Scientist: The target is a DNA-binding protein from Actinomycetes: MDANVIASLDPIRLAGARCAECGTTTFPAQADCPRCARRTMNRIELPTEGVLWTWTTQTFQPKAPYAAPSTGFEPFPVGYVDLGDVIVEARLEADPEALRVGTRMRLVPLTLLVDGGQPVIGYAFAPATGGSA

The starting nanobody is: QVQLQESGGGLVQAGGSLRLSCAVSGSISSIARMDWYRQAPGKQRELVASLLRFGRTDYADSVKGRFTITRDNAKNTVYLQMNSLKPEDTAVYYCHARVPDADNPNIFYAYWGQGTQVTVSS

Folding the sequences together gives this model.
Amino acid sequence: MDANVIASLDPIRLAGARCAECGTTTFPAQADCPRCARRTMNRIELPTEGVLWTWTTQTFQPKAPYAAPSTGFEPFPVGYVDLGDVIVEARLEADPEALRVGTRMRLVPLTLLVDGGQPVIGYAFAPATGGSA
Amino acid sequence: QVQLQESGGGLVQAGGSLRLSCAVSGSISSIARMDWYRQAPGKQRELVASLLRFGRTDYADSVKGRFTITRDNAKNTVYLQMNSLKPEDTAVYYCHARVPDADNPNIFYAYWGQGTQVTVSS
């Protein structure tokens, strides 16, 4: 788990940073402001909801820390989610046929692998319009 | 580079209306999010209204139903229509923009206007 990417796991929250001088916001969190070139970034938690800006299908097995399931790699949707504060690239936990530009998305935990009963937890976004009444 | 200039503030009686304008110089199409903030004397600056991608809007609970944020791309201008004004709406109102870096959408730059005073008398 990279603390500059995931601020907490329960509930899951993403880490970002905002410059105290100029308001520049980044994901992941970092100390140096890319605009000011000074160590002026303060750590923040990013919003947990946003909108799908664009997406595609990951058709090749990604590098670490991704681990393919024991059944082998299968393509999955990946997208950019606009949180209003930054845009974040993430795996999308959705049927690709349900995705469209502008879909409301919510942050969810993603189990990357289970090794010896110990899950490795990442993040993803799923549609916010689940079956609520 | 984006520059923002507010106008339209002033003194108004309670129950009245004002429309604030935020003129945008530079590329309005590069802006991911436009906001109005306000800061009353002795208080922290607070978010009032946001205009996000795909026409999505959000409002602070205290102004819902009374304030409307809109955008006129042909005029490079964002507006805040303020109706049914109350003395507690008295504040300096600031236009604010968040703009993605041209190459890295994980970086949003912030731009602020200089503010316009709104005073609501009872």

Colleague: All structures and binding effects here are predicted by computation rather than measured in a laboratory.

Scientist: Numbering each chain sequentially, what does I107T/F108N do in the binder's CDR3?

Colleague: It is predicted to diminish binding greatly. Position 107 trades the target's P34 for T26. F108 lies across target residues G84 through I87, whereas asparagine retains only V86 and the backbone hydrogen bond to T25. The binder's P105 also loses its backbone bond to I87. Reduced coverage may be the cost, though either mutation could be responsible.

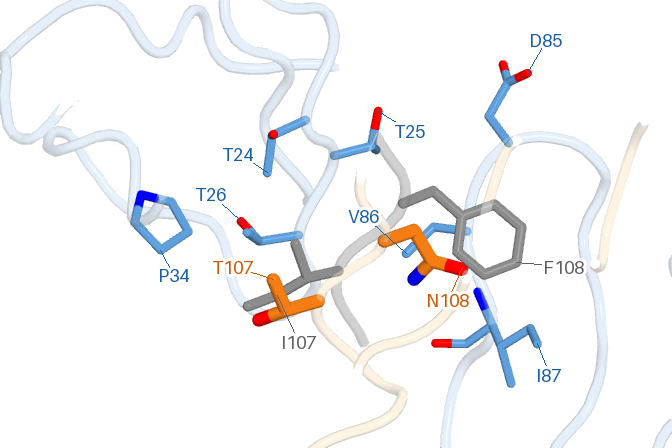
F108N and I107T near target T25, P34 and V86, with old side chains gray, new ones orange and target residues blue. Each close-up shows one of several predicted models, with close polar atoms joined by dashes; the discussion ignores those that don't recur across predictions.

Scientist: What about P105F/F108Y/Y111N?

Colleague: Predicted binding is essentially unchanged. Y108 keeps the phenylalanine's contacts and adds a hydrogen bond to the target's D82. F105 reaches the target's W53 and Y80 but gives up the backbone bond to I87, while N111 only grazes R35. Gains and losses may cancel, and the parent sequence stays.

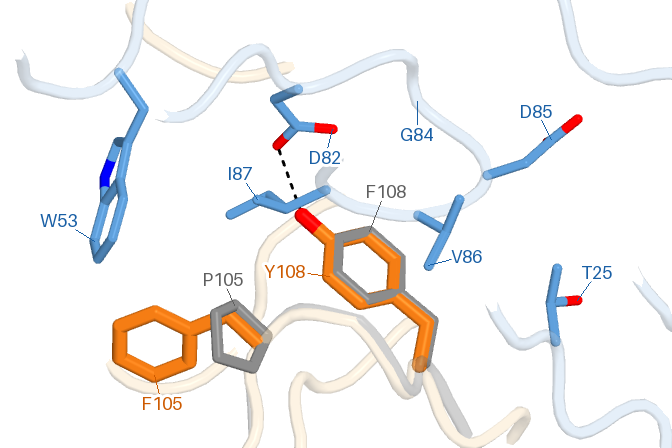
F108Y and P105F beside target W53, D82 and I87.

Scientist: And R98E/I107F/Y111N, all in CDR3?

Colleague: That variant is predicted to diminish binding sharply, and it has no reliable docked position. In the parent sequence, R98 forms a salt bridge with the target's D85. Glutamate would turn that attraction into repulsion, plausibly outweighing any benefit near the target's R18. The other mutations, facing P34 and R35, may contribute.

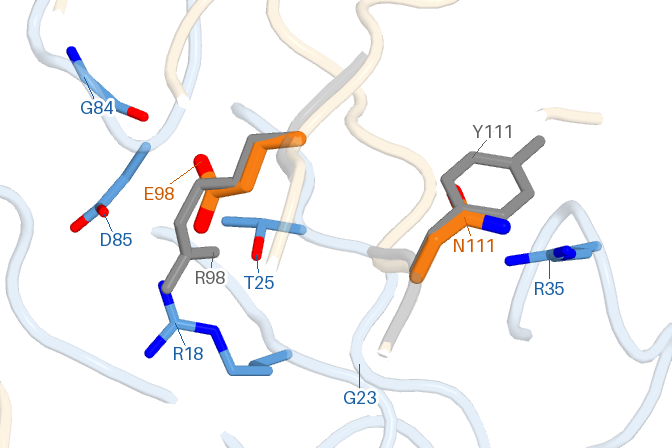
R98E and Y111N, overlaid on the parent's pose, near target R18, R35 and D85.

Scientist: How does F54H/F108W fare?

Colleague: It too is predicted to diminish binding greatly, leaving the placement uncertain. F54, in CDR2, normally rests on the target's V51, W53, V101 and G102, a largely nonpolar patch that may suit histidine poorly. Tryptophan at 108 could also be too bulky.

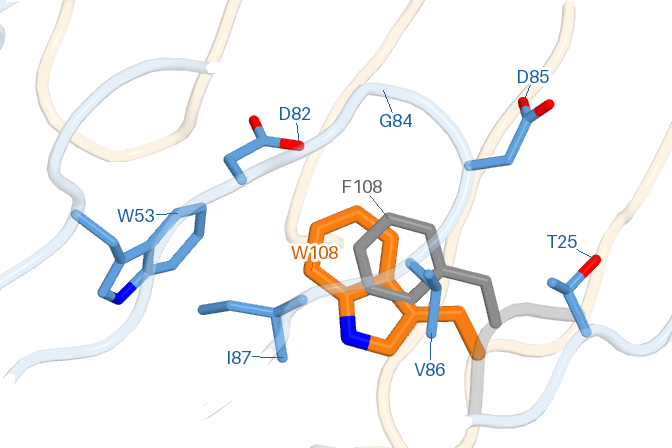
F108W beside target T25, D82 and G84 through I87.

Scientist: What happens with R53F/N106I?

Colleague: The pair is predicted to diminish binding severely, with no dependable complex. Phenylalanine cannot reproduce the salt bridge from the binder's R53 to the target's D82, and isoleucine lacks the amide with which N106 bonds to the target's I87 backbone. Either loss might matter.

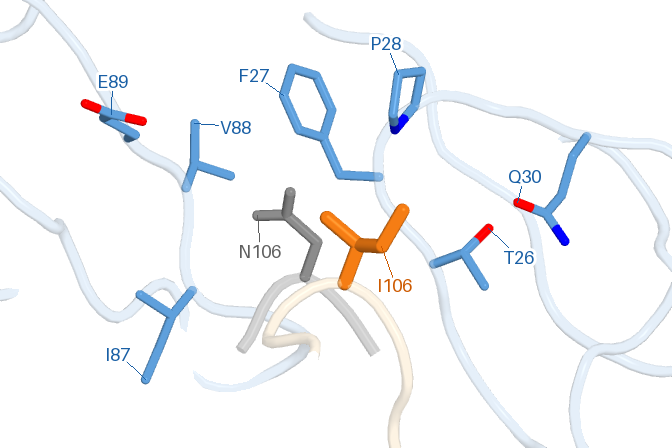
N106I, overlaid on the parent's pose, near target F27, I87 and E89.

Scientist: And R53S/F108Q/Y109R?

Colleague: This is predicted to diminish binding greatly, and again the docking is unresolved. The binder's Y109 ordinarily lies against the target's T24 and R35, so arginine there could meet charge repulsion. The variant also removes the salt bridge to D82 and the ring at 108, which obscures the cause.

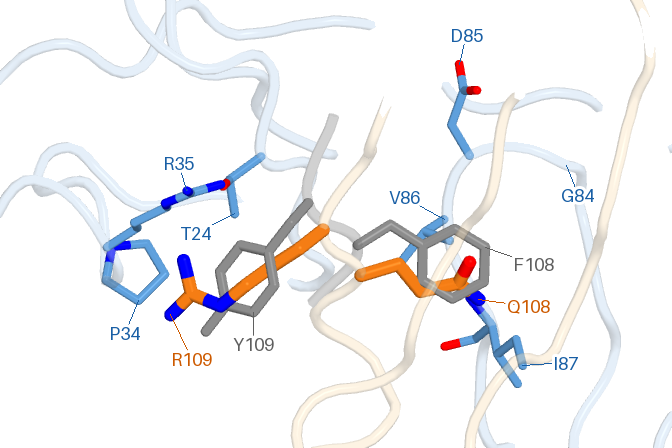
F108Q and Y109R near target T24, R35 and V86.

Scientist: What does A110P/Y111F do?

Colleague: It leaves predicted binding about level, so neither mutation is kept. P110 preserves alanine's contact with the target's G23 and its backbone bond to R35, and adds T24. F111 merely brushes R35, where tyrosine made fuller contact. This end of CDR3 seems to tolerate some variation.

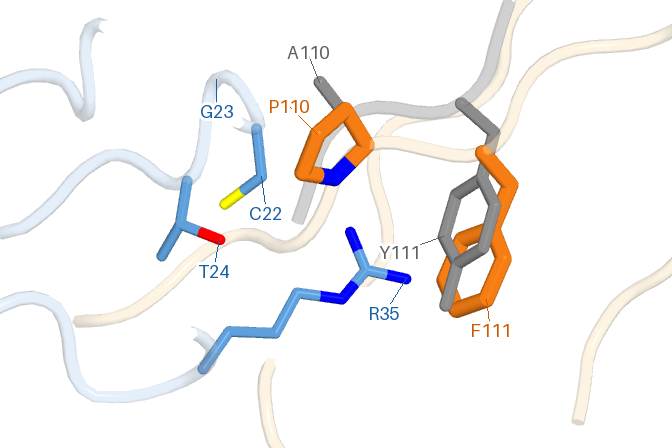
A110P and Y111F beside target G23, T24 and R35.

Scientist: Suppose we combine P105F/Y109R?

Colleague: Together they are predicted to diminish binding steeply, and no trustworthy arrangement emerges. P105F was tolerated earlier, albeit with different partners, so suspicion falls on replacing the binder's Y109 with a positive charge beside the target's R35.

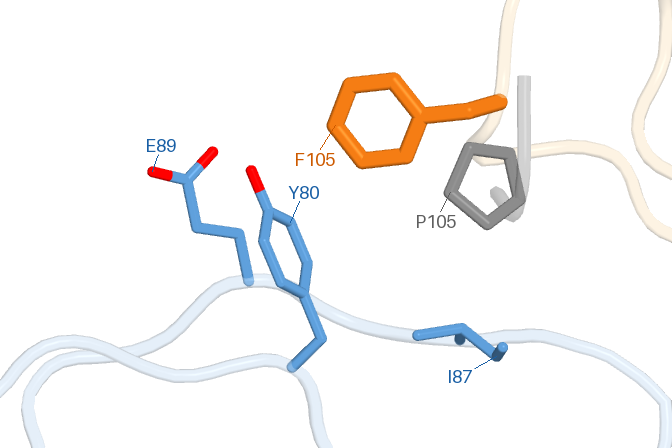
P105F near target Y80, I87 and E89.

Scientist: What about L52F/F54G in CDR2?

Colleague: The variant is predicted to diminish binding. F52 settles against the target's G84, which leucine hardly reached, but G54 has no lasting contact with the target. Stripping the ring from the patch around the target's V51 and W53 is the likelier cause.

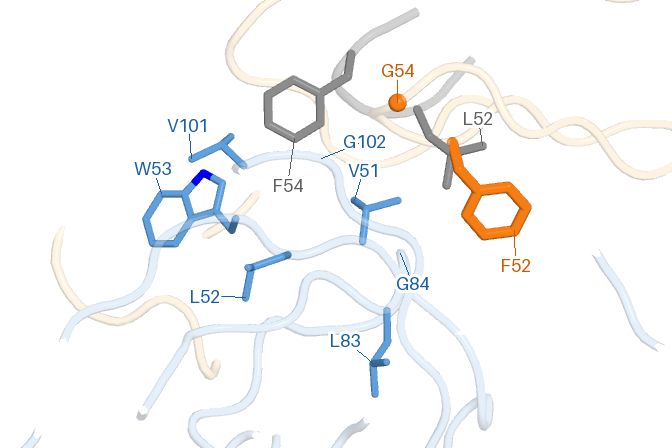
F54G and L52F beside target V51, W53, G84 and V101.

Scientist: And L52F/N106Q?

Colleague: This one is predicted to boost binding, and it becomes the parent sequence. F52 again meets the target's G84. Q106 keeps the backbone pairing with the target's F27, while its side chain exchanges the bond to I87 for bonds to the F27 and E89 backbones and touches V88. Glutamine's longer reach may help, though the mutations share the credit.

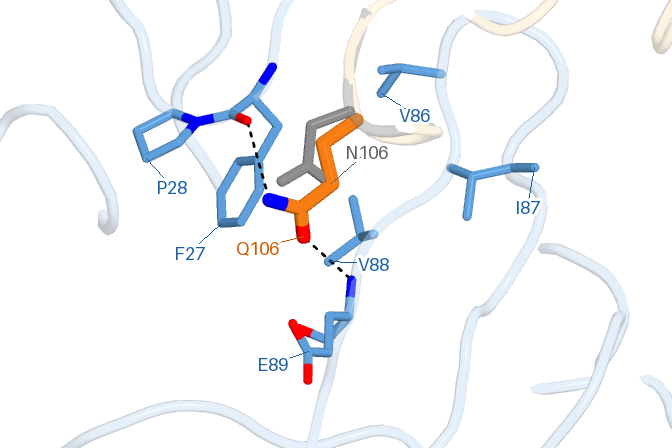
N106Q among target F27, V88 and E89.

Scientist: From there, what does P100R/Y109F/Y111N do?

Colleague: It is predicted to diminish binding greatly, without a credible bound position. P100 sits at the edge of the target's hydrophobic I87, perhaps an awkward place for a charge. The two tyrosines lying against the target's R35 are also replaced, so the blame cannot be assigned.

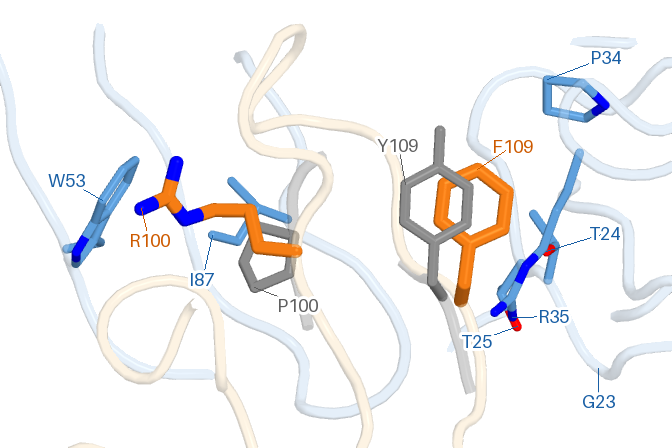
Y109F and P100R, overlaid on the parent's pose, near target T24, R35 and I87.

Scientist: How about A32I/F108S?

Colleague: That combination is predicted to boost binding and is carried forward. In CDR1, A32 scarcely reached the target's D82, whereas isoleucine covers G84, V86 and I87, much of the surface F108 occupied. S108 keeps the backbone bond to the target's T25 and adds a hydrogen bond to the D85 backbone. The binder's R33 and R98 also gain bonds to the G84 and G23 backbones, respectively. One loop may be filling space the other vacates, which could explain why this variant fares differently from those with asparagine or glutamine at 108.

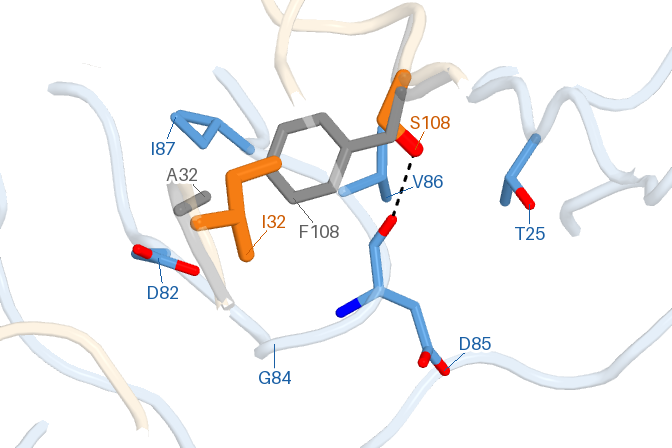
F108S and A32I around target T25, G84, D85 and I87.

Scientist: What comes of R53S/P100L/Q106G?

Colleague: Predicted binding holds roughly steady, and the parent sequence remains. S53 replaces the salt bridge to the target's D82 with a hydrogen bond and loses contact with W53. L100 touches the target's I87, as proline now does. G106 keeps only the backbone pairing with F27, so losing glutamine's contacts might mask a gain elsewhere.

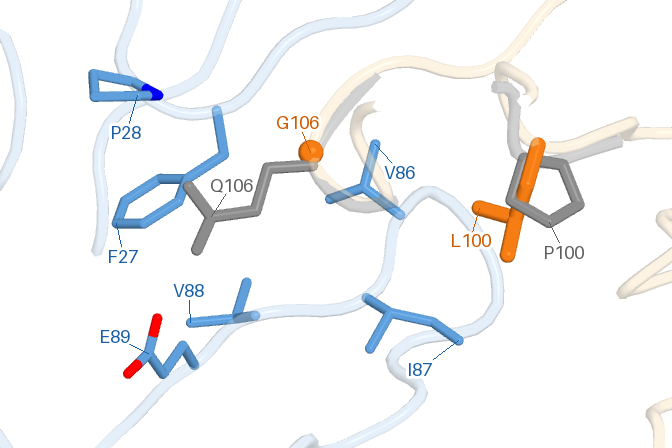
Q106G and P100L near target F27, I87 and E89.

Scientist: And R33K/Y109L?

Colleague: Though fairly conservative, these mutations are predicted to diminish binding. K33, in CDR1, retains the salt bridge to the target's D85 but loses arginine's hydrogen bond to the G84 backbone. L109 still touches T24 and R35. Elsewhere, the binder's R53 loses its salt bridge to D82, and P105 its backbone bond to I87, suggesting a small shift across the interface.

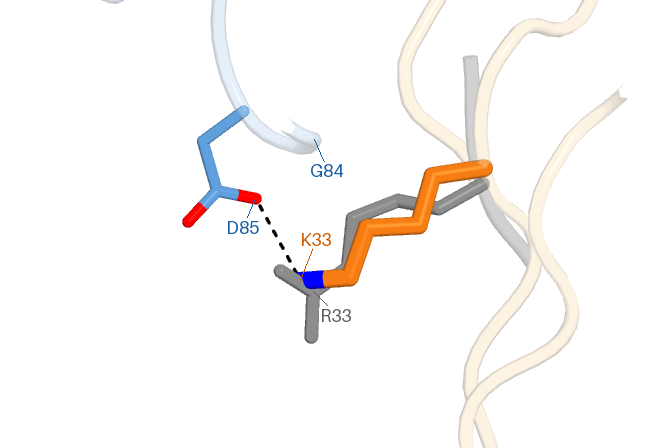
R33K beside target G84 and D85.

Scientist: What does F52L/R53S/P100L do?

Colleague: It is predicted to boost binding and becomes the parent sequence. The restored L52 loses contact with the target's G84, S53 hydrogen-bonds to D82 in place of the salt bridge, and L100 now spans W53 and I87. The binder's I32 shifts from G84, V86 and I87 to D85. Compared with the earlier variant containing R53S/P100L, this one keeps Q106 and drops F52, and either difference could matter.

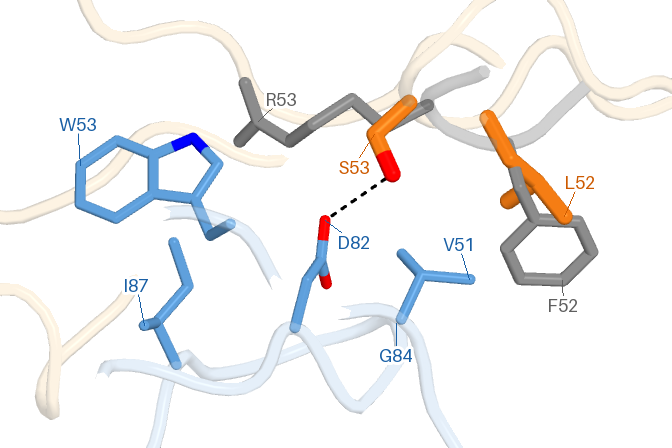
R53S and F52L near target W53, D82 and G84.

Scientist: Which design is best overall?

Colleague: That one, which carries A32I/R53S/P100L/N106Q/F108S and is predicted to bind far better than the start, with a confidently modelled interface: QVQLQESGGGLVQAGGSLRLSCAVSGSISSIIRMDWYRQAPGKQRELVASLLSFGRTDYADSVKGRFTITRDNAKNTVYLQMNSLKPEDTAVYYCHARVLDADNPQISYAYWGQGTQVTVSS

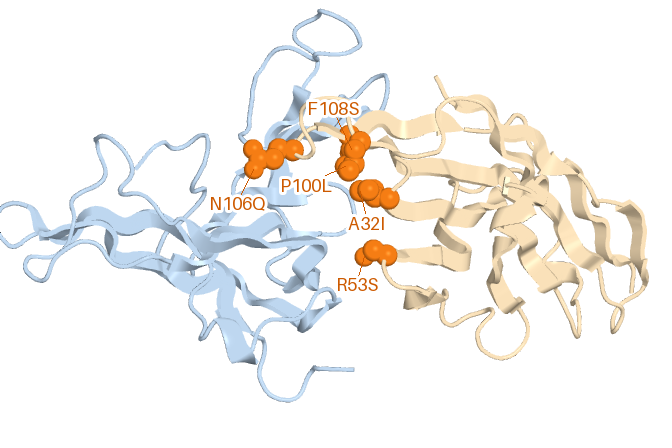
The whole final complex, target pale blue and binder pale orange, with side chains that differ from the start as orange spheres.

Scientist: So what does this target want from a binder?

Colleague: The predictions favor a CDR3 whose backbone bonds to the target's T25, F27 and I87, through binder positions 108, 106 and 105. Glutamine suits 106, where it reaches the target's E89 backbone, and serine suits 108 when paired with isoleucine at 32.

They also favor arginines at binder positions 33 and 98 around the target's D85, and a hydrogen-bond donor at 53 facing D82, where serine can suffice. Nonpolar coverage comes from F54 over the target's V51, W53 and V101, and from L100 over W53 and I87. Tyrosine is the safest choice at 109, against T24 and R35, since every variant replacing it fares worse.

The changes to avoid are a negative charge at 98, arginine at 100 or 109, loss of phenylalanine at 54, and probably tryptophan at 108. Each appears only alongside other mutations, so these warnings remain inferences from the predictions.